# Fitting a nanobody to a MarR-type protein from Spartinivicinus

The nanobody covers a patch of helices and loops on an HTH marR-type domain-containing protein from Spartinivicinus. This surface combines an acidic stretch near the N-terminus, a glycine-rich loop carrying valine and arginine, and one face of a C-terminal helix.

Target sequence: MRKTLAEYDLTLFQLEILLAVELNEGATLFDIFGRGHLDESVGVSVTAKAIQRLAEGVSGAVGRNLILKEVSSHNAKARTLRLSSEGKTLVTTIKKELGIK

Starting nanobody: QVQLVESGGGLVQAGGSLRLSCAVSGRIPKSGNLGWFRQAPGKEREFVATIDWLLGSTLYADSVKGRFTISRDTAKNMVFLQMNSLKIEDTALYYCAVMRYRGGTLSLRPEAADYWGQGTQVTVSS

Here is the predicted structure of the unmutated complex.
């Protein structure tokens, strides 16, 4: 698993985030933690930074655009999460290589 | 080991078009991005466009957006840059490069590229 993920420059943590977002499209990170779909002990700040890198990126470095962060019209303080088309393609490809449906 | 060979440069009048090609020898990483950079006389090398080799997503510098199109042919291991509506300020040595995501992001700085071609000259005259 680690060698397969390394070929895509993904960590196991990043894959766990992508899978959790896939299962919870339209949810916030808070919702995903509350549903128990991500490990709470890692911490919200660490997870949010990883999502930023998988989404739009940081100053000086472009994100992979695998996650889309959207603002709810009813709660501008929260971002809902979903996979981009690129994110869906990458997750499908990796699942295939790992033998996961 | 990856080798890159650019071609298709030349002299063209402003408003004209030119298509650059980059032939890739060797295996492109699954996380690889193929990009074009350029260096005008007296300036630093700057990002032009990139394409994610696996996913096909593209990114363009603001100065070329809407005029240049990057594409790939995975069967032929080639990347192309279609340059339309060329301007005098597009005159530069154009380089093909291989880049990779690191820590989930892609740096557009020339120092982050893993491999470079030797470049092809594009000269736009008035």
């Amino acid at each position: 698993m680690r060698k397969t993920l390394a070929e895509y420059d993904l960590t196991l943590f990043q894959l766990e985030i992508l899978l959790a977002v896939e299962l919870n499209e339209g949810a916030t990170l808070f919702d995903i933690f509350g549903r128990g779909h991500l490990d709470e002990s890692v911490g919200v700040s660490v997870t949010a930074k990883a999502i930023q890198r998988l989404a739009e990126g940081v100053s000086g470095a472009v994100g992979r655009n695998l996650i889309l962060k959207e603002v709810s019209s009813h709660n501008a303080k929260a971002r809902t999460l979903r996979l981009s088309s690129e994110g869906k393609t990458l997750v499908t490809t990796i699942k295939k290589e790992l033998g996961i449906k | 080991q990856v080798q890159l060979v650019e071609s298709g440069g030349g002299l063209v009048q402003a408003g004209g078009s030119l298509r650059l090609s980059c032939a890739v020898s060797g295996r492109i990483p699954k996380s690889g991005n193929l990009g074009w950079f350029r260096q005008a006389p007296g300036k630093e090398r700057e990002f032009v466009a990139t394409i994610d080799w696996l996913l096909g997503s593209t990114l363009y510098a603001d100065s070329v957006k809407g005029r240049f199109t990057i594409s790939r042919d995975t069967a032929k291991n080639m990347v192309f840059l279609q340059m339309n509506s060329l301007k005098i300020e597009d005159t530069a040595l154009y380089y093909c490069a291989v880049m990779r995501y690191r820590g989930g992001t892609l740096s557009l700085r020339p120092e982050a590229a893993d491999y470079w071609g030797q470049g092809t000259q594009v000269t736009v005259s008035s």

Every structure and change in binding described here is a computed prediction, with nothing measured. Numbering runs sequentially along each chain, without an antibody scheme. Replacements are always in the nanobody, and each mutant is built from and compared with the working design, the best so far.

## CDR3 and the edges of the patch

The first mutant has valine in place of Ser31 and phenylalanine in place of both Gly104 and Leu106. Ser31 hydrogen-bonds to target Glu7 and Asp9 and rests against Tyr8. Gly104 only grazes the target, and Leu106 shares a backbone hydrogen bond with target Val62. After these replacements, the nanobody is predicted to bind far more loosely. No reliable complex emerges, so the cause is unclear, though added bulk is a candidate.

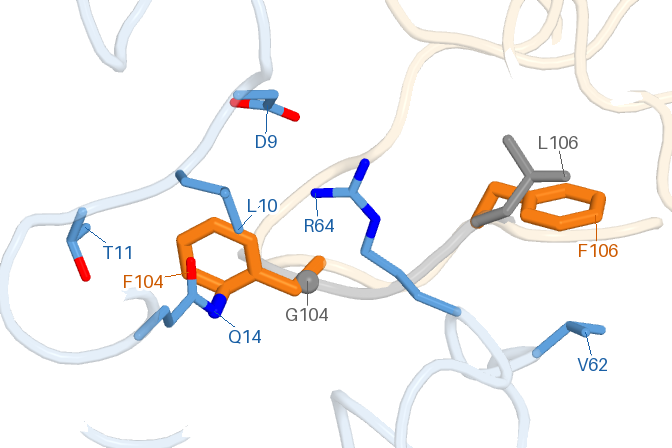
Phenylalanine in place of Gly104 and Leu106 near target Asp9, Gln14, Val62 and Arg64, with old side chains gray, new ones orange and target residues blue. Throughout, dashed lines are the polar contacts of just the one model drawn; the description keeps to bonds found in a majority of the models.

Next comes phenylalanine in place of Leu54, a CDR2 residue lying against target Tyr8. Following this replacement, the complex shows about the same predicted binding. The ring reaches target Leu90 and Thr93 as well as Tyr8, but the wider contact brings no clear benefit, and the working design keeps leucine.

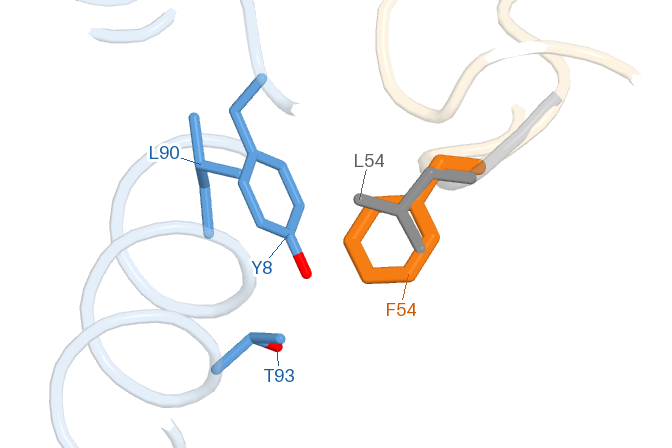
Phenylalanine in place of Leu54, beside target Tyr8, Leu90 and Thr93.

In CDR3, Tyr101 leans on target Arg64. Leucine in place of Tyr101 sends predicted binding up, and this mutant becomes the working design. Leu101 touches target Asp9 as well as Arg64. That arginine also gains a salt bridge with nanobody Asp52, a hydrogen bond to the Lys30 backbone and contact with Leu55. Losing the tyrosine may let it settle better among the loops.

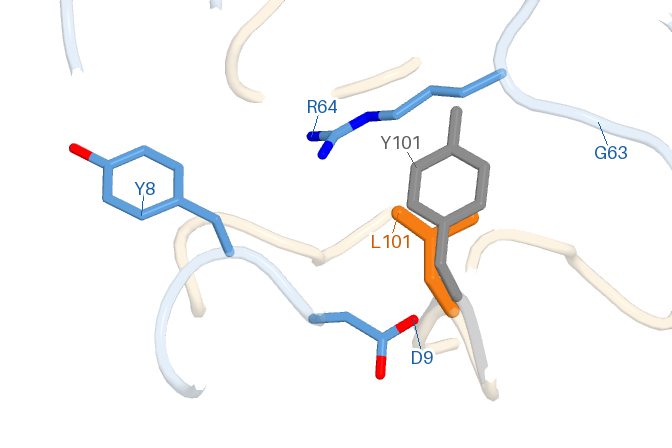
Leucine in place of Tyr101, near target Tyr8, Asp9 and Arg64.

Isoleucine in place of Leu108 changes a side chain that sits against target Val62. Per the model, this probably impairs recognition severely. No dependable binding arrangement is found. Since the two residues are isomers, the position of the branch seems to matter, whether for the contact or for the shape of CDR3.

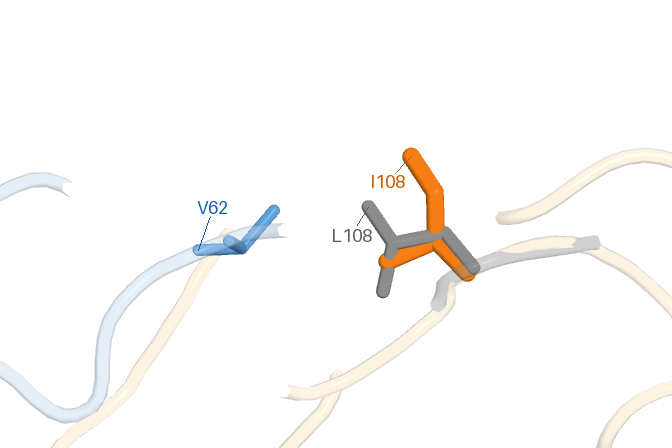
Isoleucine in place of Leu108, beside target Val62.

Another mutant pairs valine in place of Leu34, which has no lasting target contact, with phenylalanine in place of Leu54, the neighbor of target Tyr8. Given this pair, predicted binding rises, and both are carried forward. Val34 makes no steady contact either, while Phe54 again spans target Tyr8, Leu90 and Thr93. Phenylalanine alone is neutral in the starting design, so the gain could come from Val34, or from the ring cooperating with Val34 or Leu101.

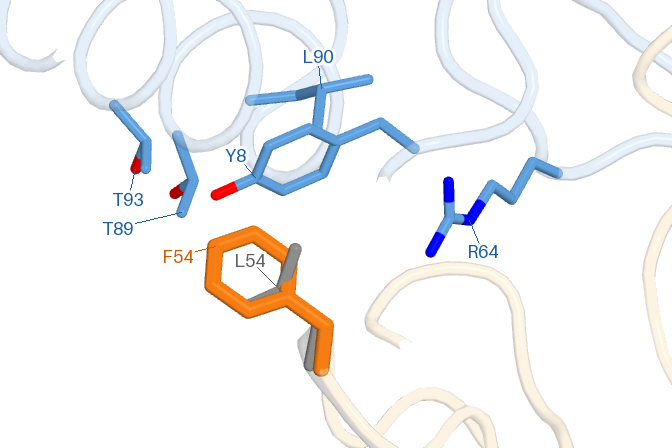
Phenylalanine in place of Leu54, among target Tyr8, Thr89, Leu90 and Thr93.

## CDR1 and the acidic stretch

Now take tryptophan in place of Ser31 with valine in place of Leu59. Ser31 bonds backbone to backbone with target Glu7 and fits against Tyr8 and Asp9, while Leu59 contacts target Val62. Relative to the working design, the pair makes the modelled interaction much weaker. Trp31 touches the same residues but loses the backbone bond, Val59 hardly reaches target Val62, and Thr105 loses a hydrogen bond to target Arg53. Too much bulk at one position and too little at the other could both contribute.

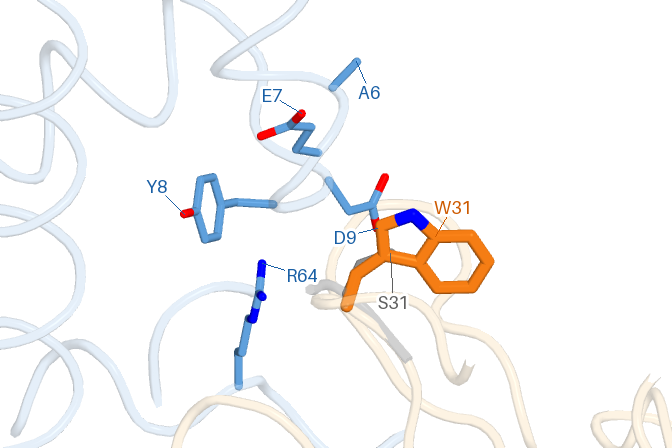
Tryptophan in place of Ser31, by target Glu7, Tyr8 and Asp9.

Tyrosine in place of Ser31 alters that same contact with target Glu7, Tyr8 and Asp9, this time alone. After this replacement, the nanobody is expected to bind far more loosely. It has no convincing placement on the target. A residue whose backbone lies this close to its partner probably has little room for a ring.

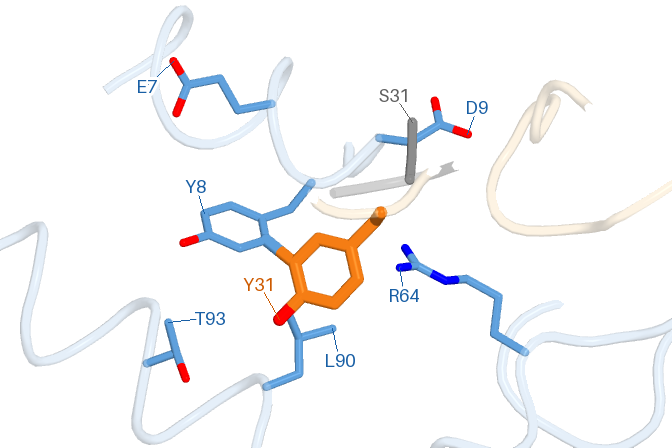
Tyrosine in place of Ser31, near target Glu7, Tyr8, Asp9 and Arg64.

The next mutant carries glycine in place of Lys30, alanine in place of Asn33 and phenylalanine in place of Leu101. Lys30 lies along target Glu7 and Tyr8, its backbone bonding to Glu7 and Arg64. Asn33 has no steady partner on the target, and Leu101 meets target Asp9 and Arg64. Following these replacements, the complex shows improved predicted binding, and all three enter the working design.

Gly30 keeps the backbone bonds and also bonds to the main chain of target Glu7. Ala33 has no lasting contact, and Phe101 has the same partners as leucine. Glycine may help CDR1 approach the target, but no mutant separates the three effects.

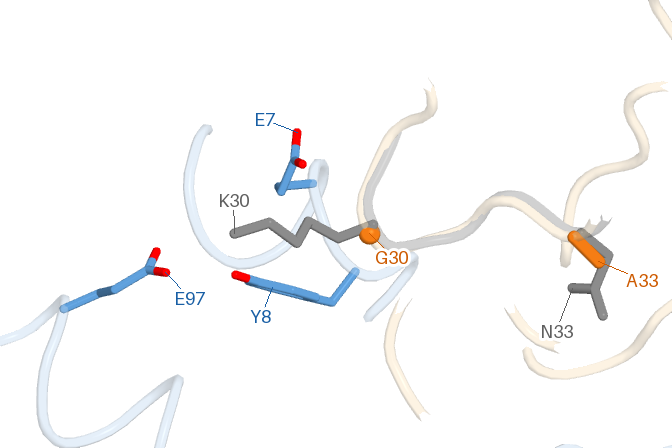
Glycine in place of Lys30 and alanine in place of Asn33, with target Glu7, Tyr8 and Glu97.

Arginine in place of Ser31 and aspartate in place of Leu106 change residues whose backbones pair with target Glu7 and Val62, respectively. With these on the nanobody, predicted binding is sharply down against the working design. There is no trustworthy complex to inspect. Arginine complements the acidic stretch in charge, but its size, or the new charge at 106 near a hydrophobic valine, may outweigh that.

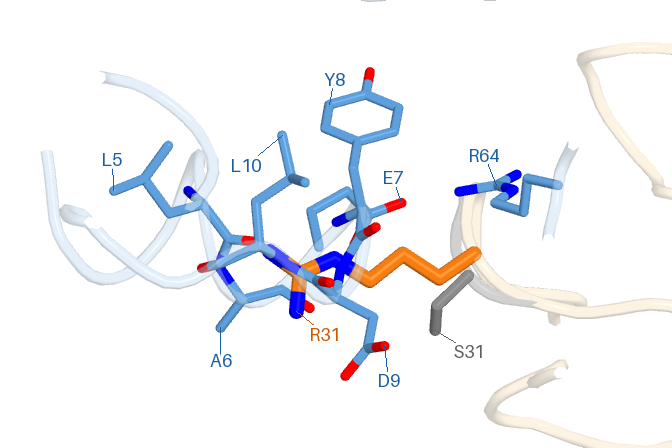
Arginine in place of Ser31, overlaid on the earlier design's pose near target Glu7, Tyr8 and Asp9.

## The C-terminal helix and the glycine-rich loop

Here we have threonine in place of Arg27, tyrosine in place of Phe54 and threonine in place of Leu106. Arg27 forms a salt bridge with target Glu7, Phe54 covers target Tyr8, Thr89, Leu90 and Thr93, and Leu106 makes its backbone bond to target Val62. Per the model, the combination probably impairs recognition greatly.

Thr106 keeps its bond, but neither Thr27 nor Tyr54 holds a steady contact. Gly30 loses backbone bonds to target Glu7 and Arg64, and Leu55 leaves target Thr89. New contacts from Ser57 to target Glu86 and from Gly104 to target Arg64 do not compensate. Plausible causes are the lost charge pair and a hydroxyl on a fairly nonpolar patch.

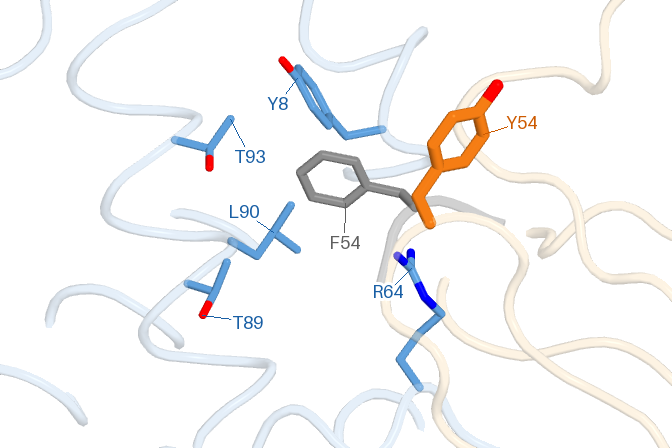
Tyrosine in place of Phe54, with target Tyr8, Thr89, Leu90 and Thr93.

Glutamine in place of Leu55 comes with proline in place of Thr105. Leu55 rests on target Glu86 and Thr89, and Thr105 on target Arg53, Ala61 and Val62. Given these replacements, predicted binding drops steeply. The complex is too uncertain to read, though proline could distort the backbone next to the Leu106 hydrogen bond, and glutamine offers less nonpolar surface.

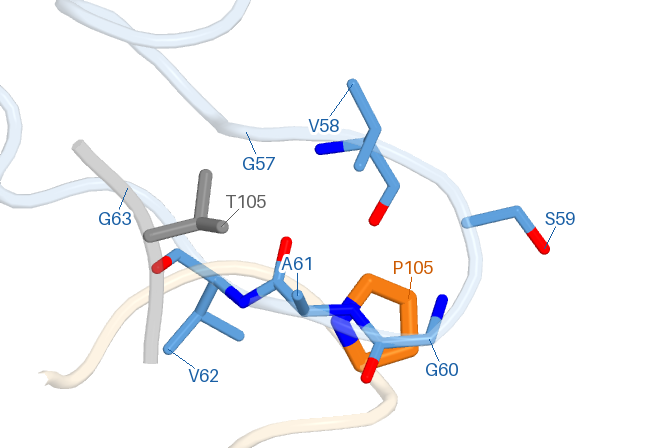
Proline in place of Thr105, overlaid on the earlier design's pose beside target Gly60, Ala61 and Val62.

Lysine in place of Phe101 and tyrosine in place of Leu106 affect the ring against target Asp9 and Arg64 and the backbone partner of target Val62. Relative to the working design, they make the computed interaction far weaker. No clear binding mode remains. Lysine might be repelled by the target's arginine, but the tyrosine could equally be responsible.

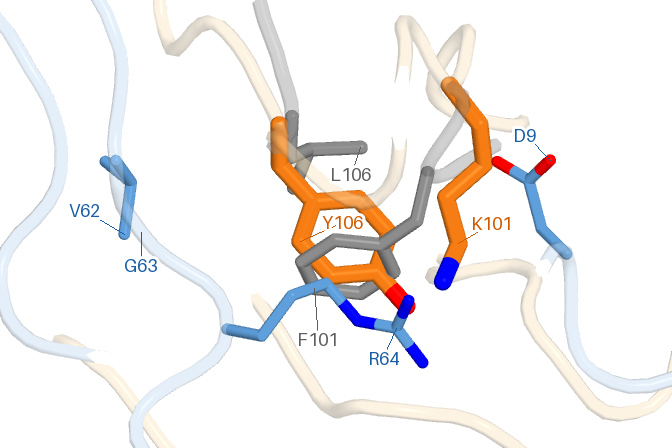
Lysine in place of Phe101 and tyrosine in place of Leu106, near target Asp9, Val62 and Arg64.

Another mutant has lysine in place of Arg27, the salt-bridge partner of target Glu7, and tryptophan in place of both Phe101 and Thr105. Phe101 adjoins target Asp9 and Arg64, and Thr105 target Arg53, Ala61 and Val62. After these replacements, the nanobody is predicted to bind much more loosely. It cannot be placed reliably, perhaps because two indole rings overcrowd CDR3.

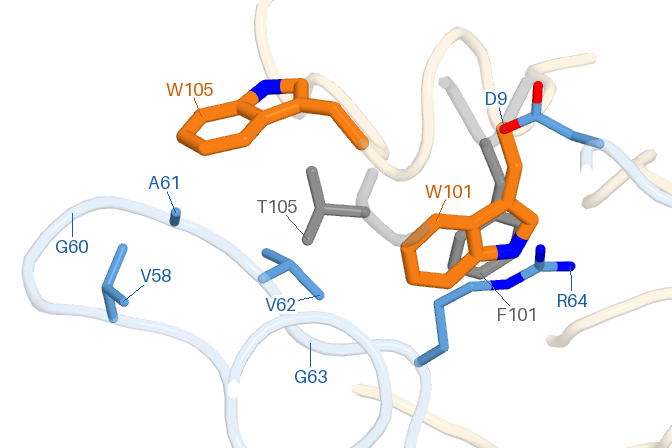
Tryptophan in place of Phe101 and Thr105, by target Asp9, Ala61, Val62 and Arg64.

Next is arginine in place of Leu106, the backbone partner of target Val62, with tryptophan in place of Ser107, which just brushes target Gly60 and Ala61. Following this pair, the complex shows greatly impaired predicted binding. With no credible structure, contacts cannot explain the loss.

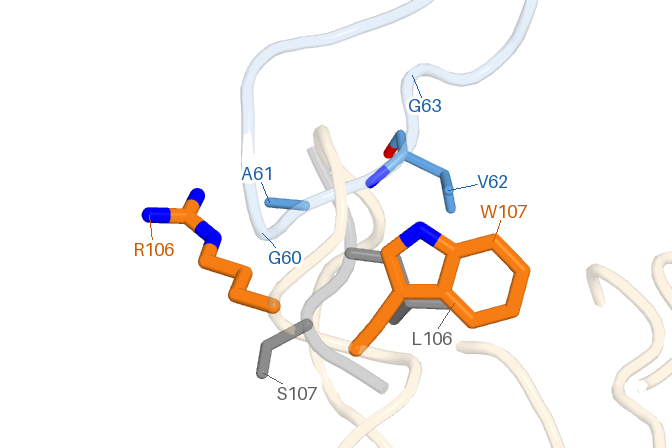
Arginine in place of Leu106 and tryptophan in place of Ser107, overlaid on the earlier design's pose along target Gly60 to Gly63.

Phenylalanine in place of Leu55 and tyrosine in place of Leu106 put rings at the contact with target Glu86 and Thr89 and at the backbone bond to target Val62. With both on the nanobody, predicted binding is far down. Phe55 adds contact with target Arg64 and Leu66, and Tyr106 keeps the bond while also pressing against target Val62. However, Phe54 loses target Leu90 and Thr93, suggesting that the new contacts come at the expense of better ones.

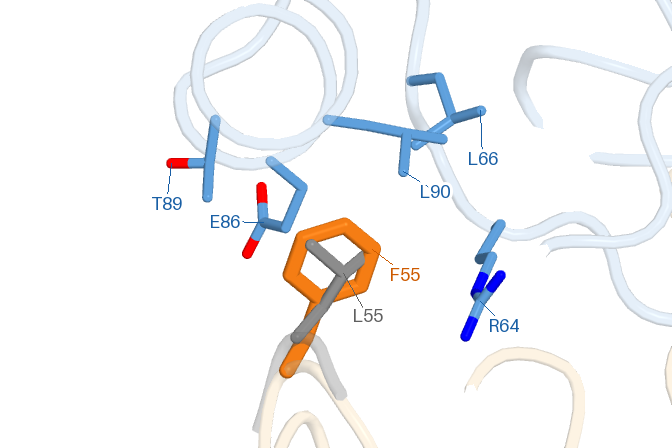
Phenylalanine in place of Leu55, among target Arg64, Leu66, Glu86 and Thr89.

## Backbone contacts around target Glu7 and Asp9

One CDR1 mutant has lysine in place of Arg27, arginine in place of Gly30 and glutamine in place of Ser31. All three old residues engage target Glu7, Arg27 by charge and the others by backbone. Per the model, the set probably impairs recognition. Lys27 loses the salt bridge. Arg30 reaches target Tyr8 and Glu97 and retains the backbone bond to Arg64, but gives up those to Glu7. Gln31 preserves serine's backbone bond, and Ser57 gains contact with target Glu86. The reduced hold on target Glu7 may outweigh the additions.

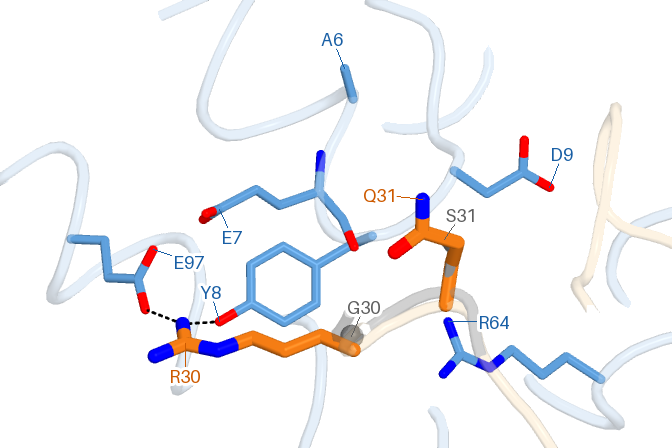
Arginine in place of Gly30 and glutamine in place of Ser31, near target Glu7, Tyr8, Arg64 and Glu97.

Valine in place of Gly103 adds a side chain where the CDR3 backbone hydrogen-bonds to target Asp9 and Gln14. Given this single replacement, predicted binding drops sharply. No well-defined complex results, probably because the turn needs glycine's small size or backbone freedom.

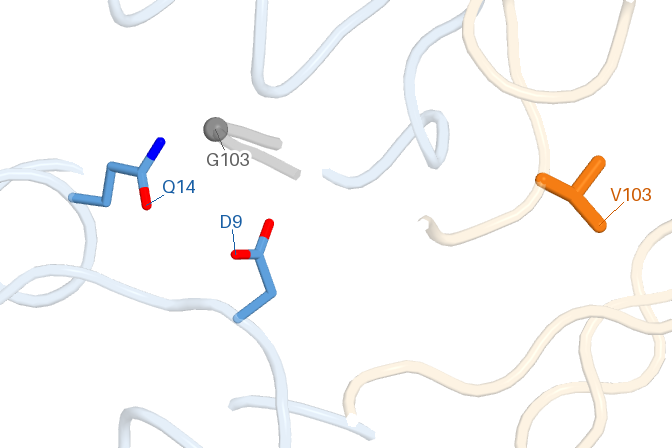
Valine in place of Gly103, overlaid on the earlier design's pose beside target Asp9 and Gln14.

Methionine in place of Phe101 is combined with aspartate in place of Gly104 and alanine in place of Ser107. Phe101 touches target Asp9 and Arg64, the Gly104 backbone bonds to that aspartate, and Ser107 skims target Gly60 and Ala61. Relative to the working design, these make the predicted interaction much weaker. The placement is uncertain, but repulsion between Asp104 and target Asp9 is one reasonable guess.

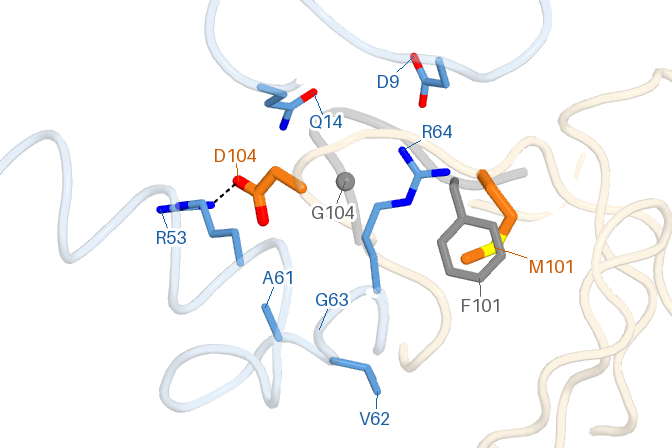
Methionine in place of Phe101 and aspartate in place of Gly104, near target Asp9, Gln14, Arg53 and Arg64.

## The interface as a whole

The best design has glycine in place of Lys30, alanine in place of Asn33, valine in place of Leu34, and phenylalanine in place of both Leu54 and Tyr101. Its predicted binding is far better than that of the starting nanobody, and its interface is modelled with confidence.

Final nanobody: QVQLVESGGGLVQAGGSLRLSCAVSGRIPGSGAVGWFRQAPGKEREFVATIDWFLGSTLYADSVKGRFTISRDTAKNMVFLQMNSLKIEDTALYYCAVMRFRGGTLSLRPEAADYWGQGTQVTVSS

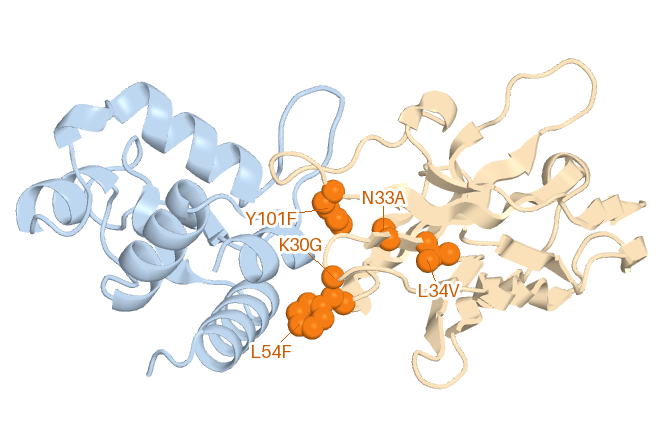
The whole final complex, with the target pale blue, the nanobody pale orange and side chains that differ from the start as orange spheres.

The predictions favor a binder that brings its backbone close to the target's acidic stretch. Gly30 and Ser31 pair with target Glu7, while the backbone of residues 102 to 104 bonds to target Asp9. Small residues suit 30, 31, 103 and 104, with the clearest evidence at 31 and 103, where a single bulkier replacement is very costly. The salt bridges run from Arg27 to target Glu7 and from Asp52 to target Arg64.

Around these, the predictions favor well-fitted, mostly nonpolar side chains: Phe54 between target Tyr8 and the C-terminal helix, Leu55 beside it, phenylalanine or leucine at 101 against target Arg64, and Leu59, Thr105 and Leu108 around target Val62. Leucine is also the safest choice for the backbone bond at 106, although it is only ever replaced in combination. They argue against crowding the backbone contacts, assuming isoleucine can stand in for leucine at 108, and adding contacts that displace existing ones.